The binder covered a largely helical surface of an HDIG domain-containing protein from a Candidatus Aenigmatarchaeota archaeon. Hydrophobic side chains and several histidines lined this patch, with loops and strands at its edges. Every verdict on binding here, like every structure, came from computation rather than measurement.

Target sequence: MVKKNMKKLIELAKKIRDENLRKKVIEFLTNPKLSHPEFKKYPREKIEEAVTPFTVSSPSGGMTVERDVLNHTIAVTEMCISASEILEKNFGLRLNRDFLIAAALLHDIMKVFEWKKTKEGVEHTGVMLDHTMLAVAELYKRDFPEEVIHIVASHIGERPDSSKNF

Starting binder, a three-helix protein of 70 residues: MSSREELEIAVAIFDVAERLLQRAESSDNPGNVNEILERVLRAVRESDPRPGDDPSAFLRIAEDILDGRR

Backbone model:
Amino acid sequence: MVKKNMKKLIELAKKIRDENLRKKVIEFLTNPKLSHPEFKKYPREKIEEAVTPFTVSSPSGGMTVERDVLNHTIAVTEMCISASEILEKNFGLRLNRDFLIAAALLHDIMKVFEWKKTKEGVEHTGVMLDHTMLAVAELYKRDFPEEVIHIVASHIGERPDSSKNF
Amino acid sequence: MSSREELEIAVAIFDVAERLLQRAESSDNPGNVNEILERVLRAVRESDPRPGDDPSAFLRIAEDILDGRR
């Protein structure tokens, strides 16, 4: 049975050195929740099955594809670790990787509440906050370090850029 | 380096990693993605980094490549 990608996610979380942070991250990854009572109506996809639809441009026009949330999260986290190692080796950077690893692992986890699979395809659940805002709220509720929350809140890939349109 | 500067470097690392990976995931031509990655890695080597050098300058170069300014 294919459980290796969830196992890989946990292996990455275990690279967090601070035991309290590591425990919080693993606990949330394995059981993500929307803790506000009014949000309990939104369904949760399994992280192993969660996808995000997006449009790819091509010479024949745009098309919709689905991004695997779990594999994307693993890849971002591995790239962050590798980039940190490159910068340490070549620039002498002494980054506390715990905050970066935690934020990378957690940044997309709330997508399990944003999109659901139906017989018509992948549809939005109707939750009004996007996954980044949901993550900020839940991490705040659970007493995550401000630095972790800051990194999650600052990523621009999946929400409108505050410095431009909209 | 102050702790605030370290945090902003972490933000920049995360942003670059996310944006590179999003381009890889959305590309019908994986060669273009590999070309972008190689350009970023070449910028690391060409900056001739030494311990103590400012890593934010490299991260800005990577962002410029991603944004098409370089």

Each mutant was made from, and compared with, the best design so far. Residues belong to the binder unless assigned to the target.

## Mutant 1

D15S+L21Y left computed binding about level, so the starting design stayed. In helix 1, Ser15 lost the aspartate's contact with target Ile156. Tyr21 still met target His72 and Ala75 but exchanged Val76 and Met79 for Arg67, so gains and losses may have cancelled.

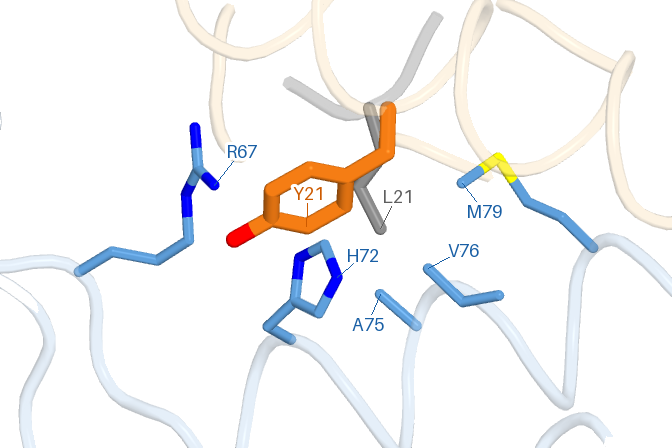
L21Y, with the old side chain gray, the new one orange, and target Arg67, His72, Val76 and Met79 blue. Dashes in these pictures mark polar contacts in a single prediction; some don't hold up in repeat predictions, and the text doesn't count them.

## Mutant 2

E25L+R50Y+P55E was inferior by the score and was dropped. The binder could not be placed reliably. Leucine cannot reproduce Glu25's salt bridge to target Arg67 or its hydrogen bond to target His72, while Glu55 put a charge where proline had touched target Phe91. Either could have hurt.

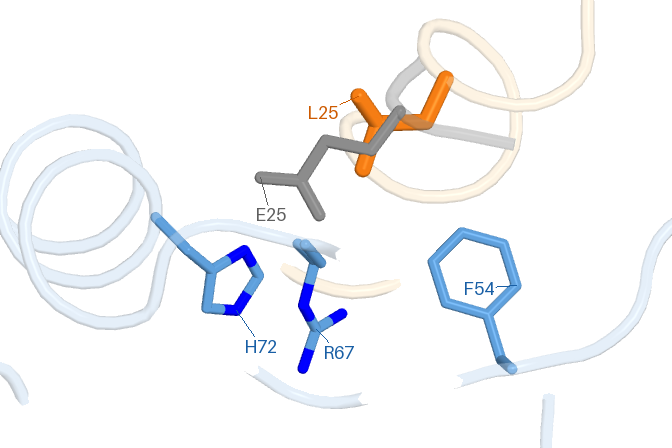
E25L with target Phe54, Arg67 and His72.

## Mutant 3

With E18L+L21T+Q22N, computed binding went up, and all three helix 1 edits were kept. Glu18 had hydrogen-bonded to target His72 and His107, but lay near the target's acidic Asp108 and Glu158. Leu18 instead nestled against target Val76, His107 and His155, plausibly replacing charge repulsion with hydrophobic packing.

The smaller Thr21 retained only target Val76. Asn22 traded a hydrogen bond to target Glu158 for one to Arg67 and also touched target Phe166. No edit was tested alone, so the credit belongs to the set.

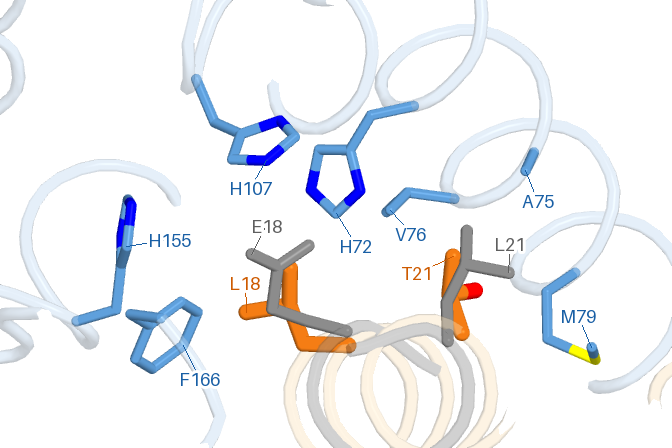
E18L+L21T among target His72, Val76, Met79, His107 and His155.

## Mutant 4

V11A+I13E+F14L sent computed binding sharply down and was discarded. The binder adopted a different pose, with Ala11 lacking valine's contacts to target Ile151 and Ser154. Ile13 had sat among target Cys80, Leu87 and Leu100, whereas Glu13 paired with target Arg67 and His72, and Leu14 met target Met79. The cost of burying a charge among nonpolar side chains may have displaced the helix.

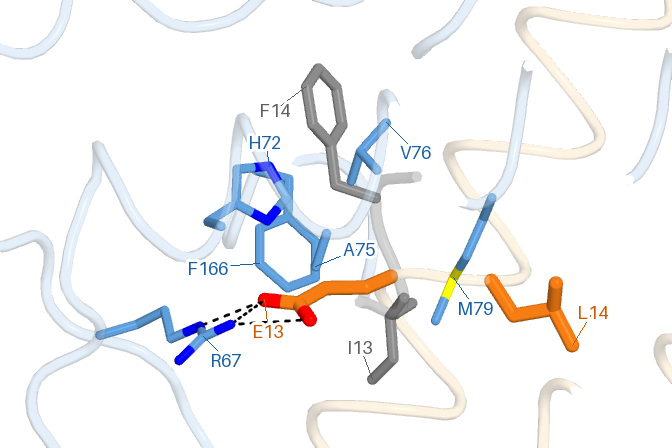
I13E+F14L near target Arg67, His72, Val76 and Met79, with the old binder laid onto the new pose.

## Mutant 5

F14L+L41M+P49A was comparable by the score and was not adopted. Leu14 kept target Ala104, Ile151 and His155, losing Val76 and His107 but gaining Cys80. On helix 2, Met41 reached beyond target Ile86 to Met79, Ser82 and Ala83. That broader packing may have offset the loss of Pro49's loop contacts with target Asn90 and Phe91.

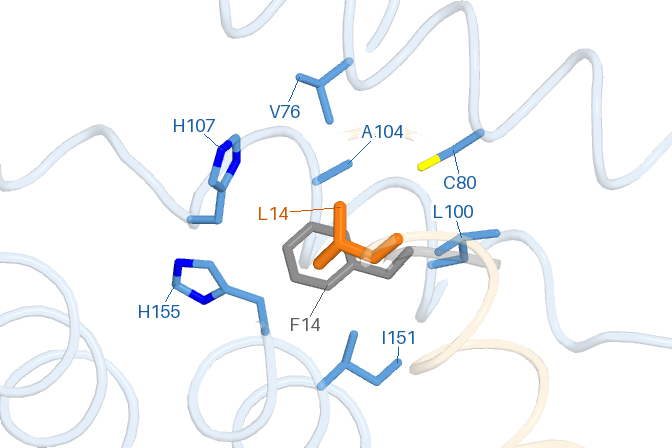
F14L among target Cys80, Ala104, Ile151 and His155.

## Mutant 6

Computed binding held steady after D53N+A57K, and neither edit was kept. Asn53 gave up a loop contact with target Phe91, while position 57 in helix 3 made no lasting contact before or after. Asp53's contact appeared dispensable in this setting.

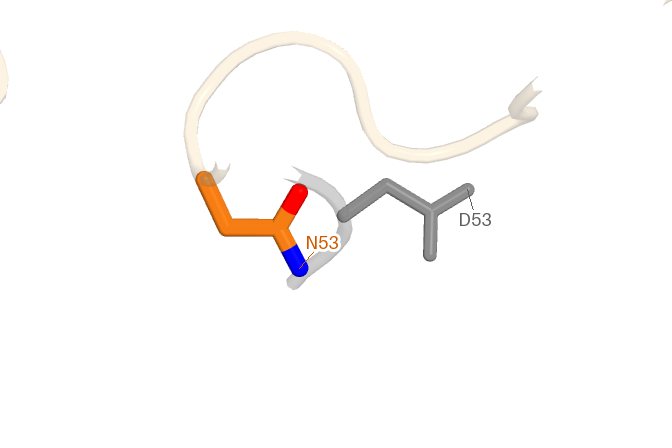
D53N, with the old binder laid onto the new pose and no target residue near enough to draw.

## Mutant 7

F14V+D28G+P51V made little difference to computed binding and was set aside. Val14 touched only target Cys80 and Ile151, and neither new loop residue engaged the target. Ala10 gained contact with target Ile151, perhaps compensating for the missing aromatic ring.

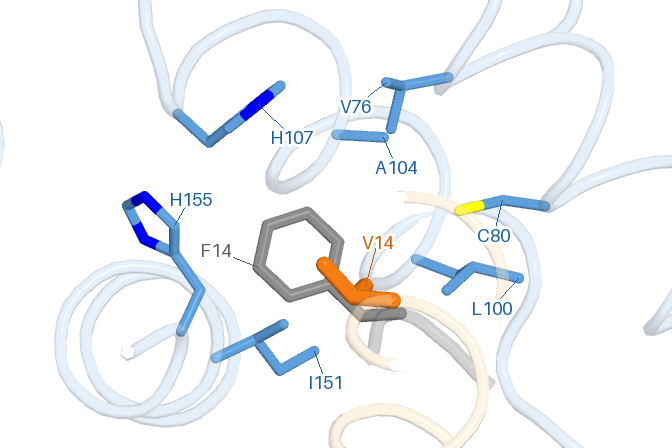
F14V with target Val76, Cys80, Ile151 and His155.

## Mutant 8

M1T+N22P+P55N proved far inferior by the score and was rejected. No dependable pose emerged. Met1 had rested on target Leu93, Asn22 had engaged target Arg67 and Phe166, and Pro55 had only grazed the surface. Proline lacks the backbone amide hydrogen used in helical bonding, so Pro22 may have distorted helix 1, although the other edits remained suspects.

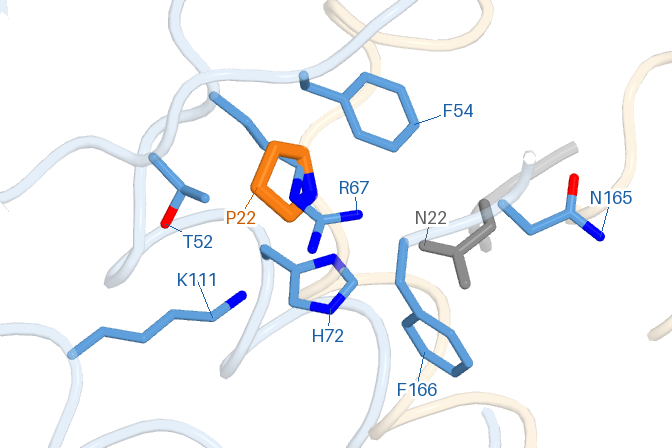
N22P near target Phe54, Arg67, His72 and Phe166, with the mutant laid onto the earlier pose.

## Mutant 9

A17S+P49Y+A57P roughly tied by the score, leaving the best design so far unchanged. Ser17 preserved alanine's packing against target Met79 and Cys80 and added a hydrogen bond to the latter's backbone. Tyr49 lost the proline's contacts, and Pro57 stayed off the interface. An extra hydrogen bond may bring little when its partners must first shed water.

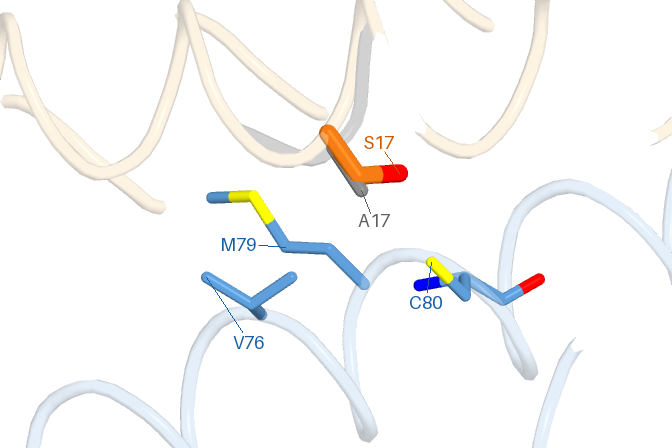
A17S beside target Val76, Met79 and Cys80.

## Mutant 10

R4H+P51Y left computed binding essentially unchanged and was not retained. Neither new side chain held on to the target. Pro49 slipped away from target Asn90 and Phe91 while Arg45 picked up the former, suggesting some flexibility at this edge.

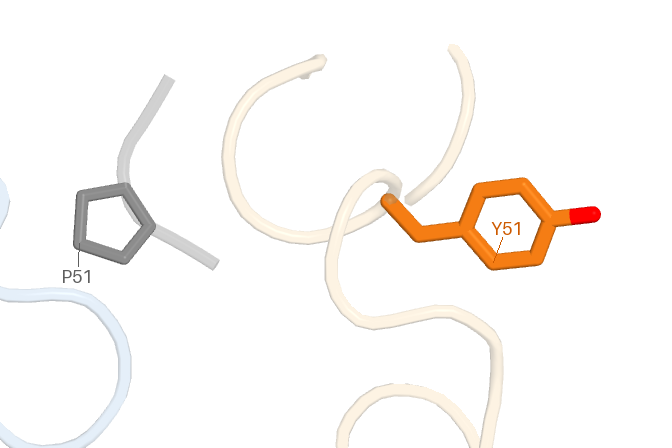
P51Y, with the old binder laid onto the new pose and no target residue within drawing range.

## Mutant 11

Computed binding went down with F14V+D53A, so the pair was dropped. Val14 again reached only target Cys80 and Ile151, and Ala53 lost target Phe91. Both losses had also occurred in mutant 7 without an overall penalty, so these contacts did not explain the decline.

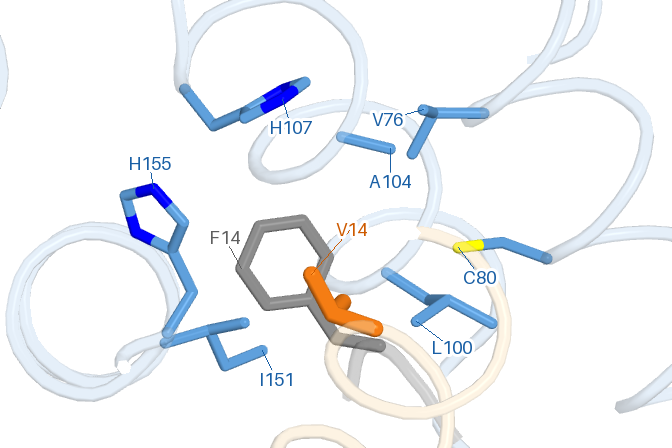
F14V amid target Cys80, Ala104, His107 and Ile151.

## Mutant 12

F14N+L59Y was superior by the score and became the best design so far. Asn14 covered less of the target than phenylalanine had, but stayed against target Ile151 and His155 and hydrogen-bonded to that histidine. A small amide may suit this partly polar pocket.

Tyr59 in helix 3, like the leucine before it, made no steady contact, though an indirect effect was possible. Ser26 also gained backbone hydrogen bonding to target Ser57, but similar pairing had appeared in mutants 6 and 9 without a net benefit.

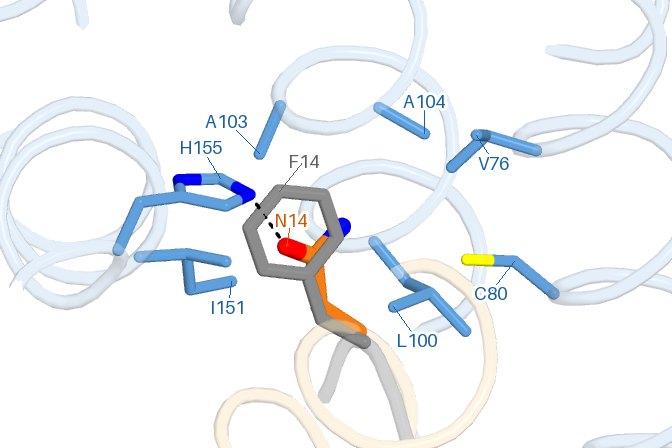
F14N among target Val76, Cys80, Ile151 and His155.

## Mutant 13

After A17L+V44N+P55D, computed binding went far down, and the edits were abandoned. The binder's placement was uncertain. Leucine may have been too bulky for Ala17's spot against target Met79 and Cys80. The other edits introduced polar groups where Val44 had brushed target Ile86 and Phe91 and Pro55 had met target Leu93.

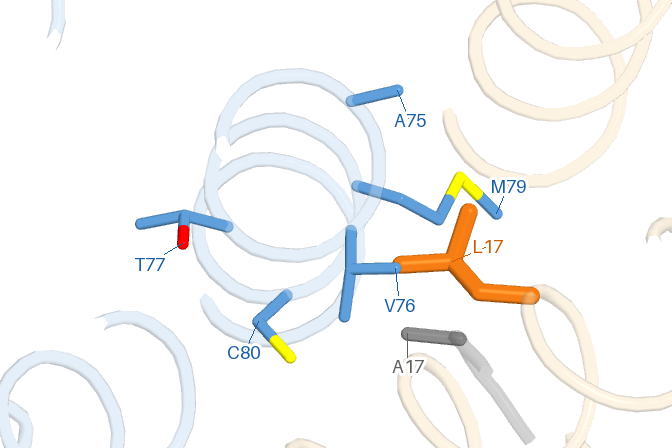
A17L near target Val76, Met79 and Cys80, with the mutant laid onto the earlier pose.

## Mutant 14

By the score, V11F+D53W was greatly inferior, and it went no further. It yielded no convincing arrangement on the target. Val11 had fitted against target Ile151 and Ser154, and Asp53 against target Phe91. A large aromatic ring could have crowded either site.

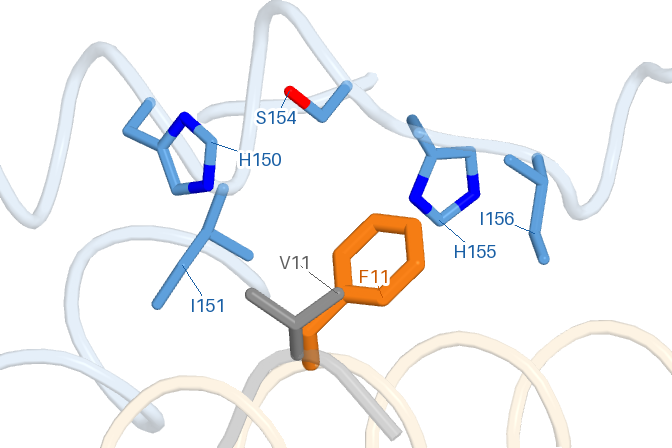
V11F beside target His150, Ile151, Ser154 and His155.

## Mutant 15

I9L+P49R drove computed binding steeply down and was discarded. In helix 1, Leu9 kept target Leu95 but lost Leu93. Arg49 lacked proline's contacts with target Asn90 and Phe91, and that phenylalanine also lost its backbone hydrogen bond with Gly52 and its contact with Asp53. The binder's loop may have loosened. However, alanine and tyrosine had been tolerated at position 49, pointing to arginine in particular, Leu9 or the combination.

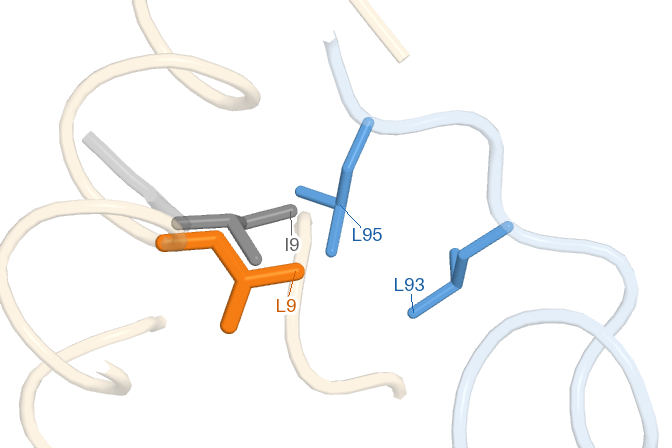
I9L with target Leu93 and Leu95.

## Mutant 16

Computed binding went up with V16L+S26A, and both edits were kept. Position 16 had no steady target contact either way. Ala26 retained serine's packing on target Phe54 and the backbone pairing with target Ser57, while shedding another hydrogen bond to that residue. The contacts offered no clear explanation, but leucine and alanine favor helices more than valine and serine do, so helix 1 may have become more stable.

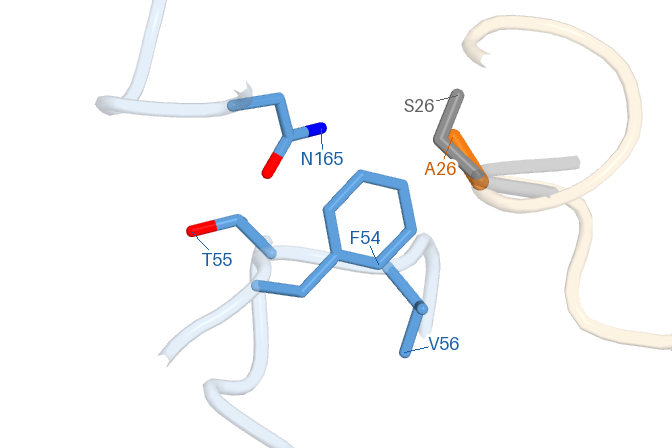
S26A near target Phe54, Thr55, Val56 and Asn165.

## What the predictions favored

The best design overall carried F14N+V16L+E18L+L21T+Q22N+S26A+L59Y, and its computed binding was far above that of the start.

Final sequence: MSSREELEIAVAINDLALRLTNRAEASDNPGNVNEILERVLRAVRESDPRPGDDPSAFYRIAEDILDGRR

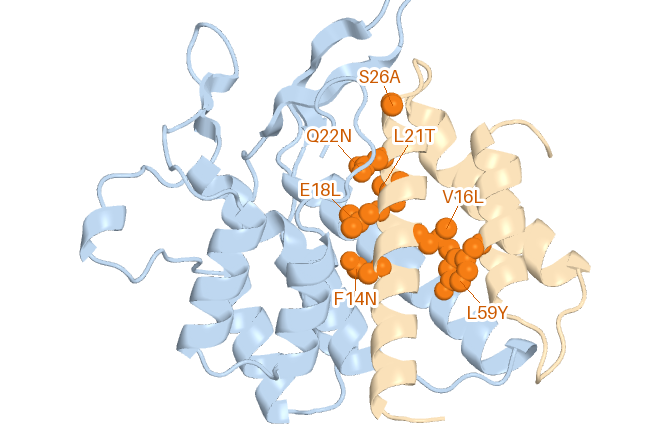
The final complex, with the target pale blue, the binder pale orange and the changed side chains as orange spheres.

The predictions favored a mostly hydrophobic face on helix 1: Leu7, Ala10 and Val11 around target Ile151, Ile13 against target Cys80, Leu87 and Leu100, a small Ala17, and an uncharged Leu18 near the target's acidic residues. Polar side chains fitted where they had partners, as Asn14 did with target His155, and Asn22 and Glu25 with target Arg67. Position 14 did not need an aromatic ring.

At the edges, the backbones of Ala26 and Gly52 paired with target Ser57 and Phe91, respectively. Nonpolar Ile9, Leu41, Pro49, Pro55 and Phe58 covered the target's stretch from Met79 to Leu93.

The predictions disfavored combinations that put charge at 13, bulk at 11 or 17, proline at 22, leucine at 25 or a polar residue at 55, as well as I9L+P49R. Because these edits always came with others, each is a risk to avoid rather than a proven cause.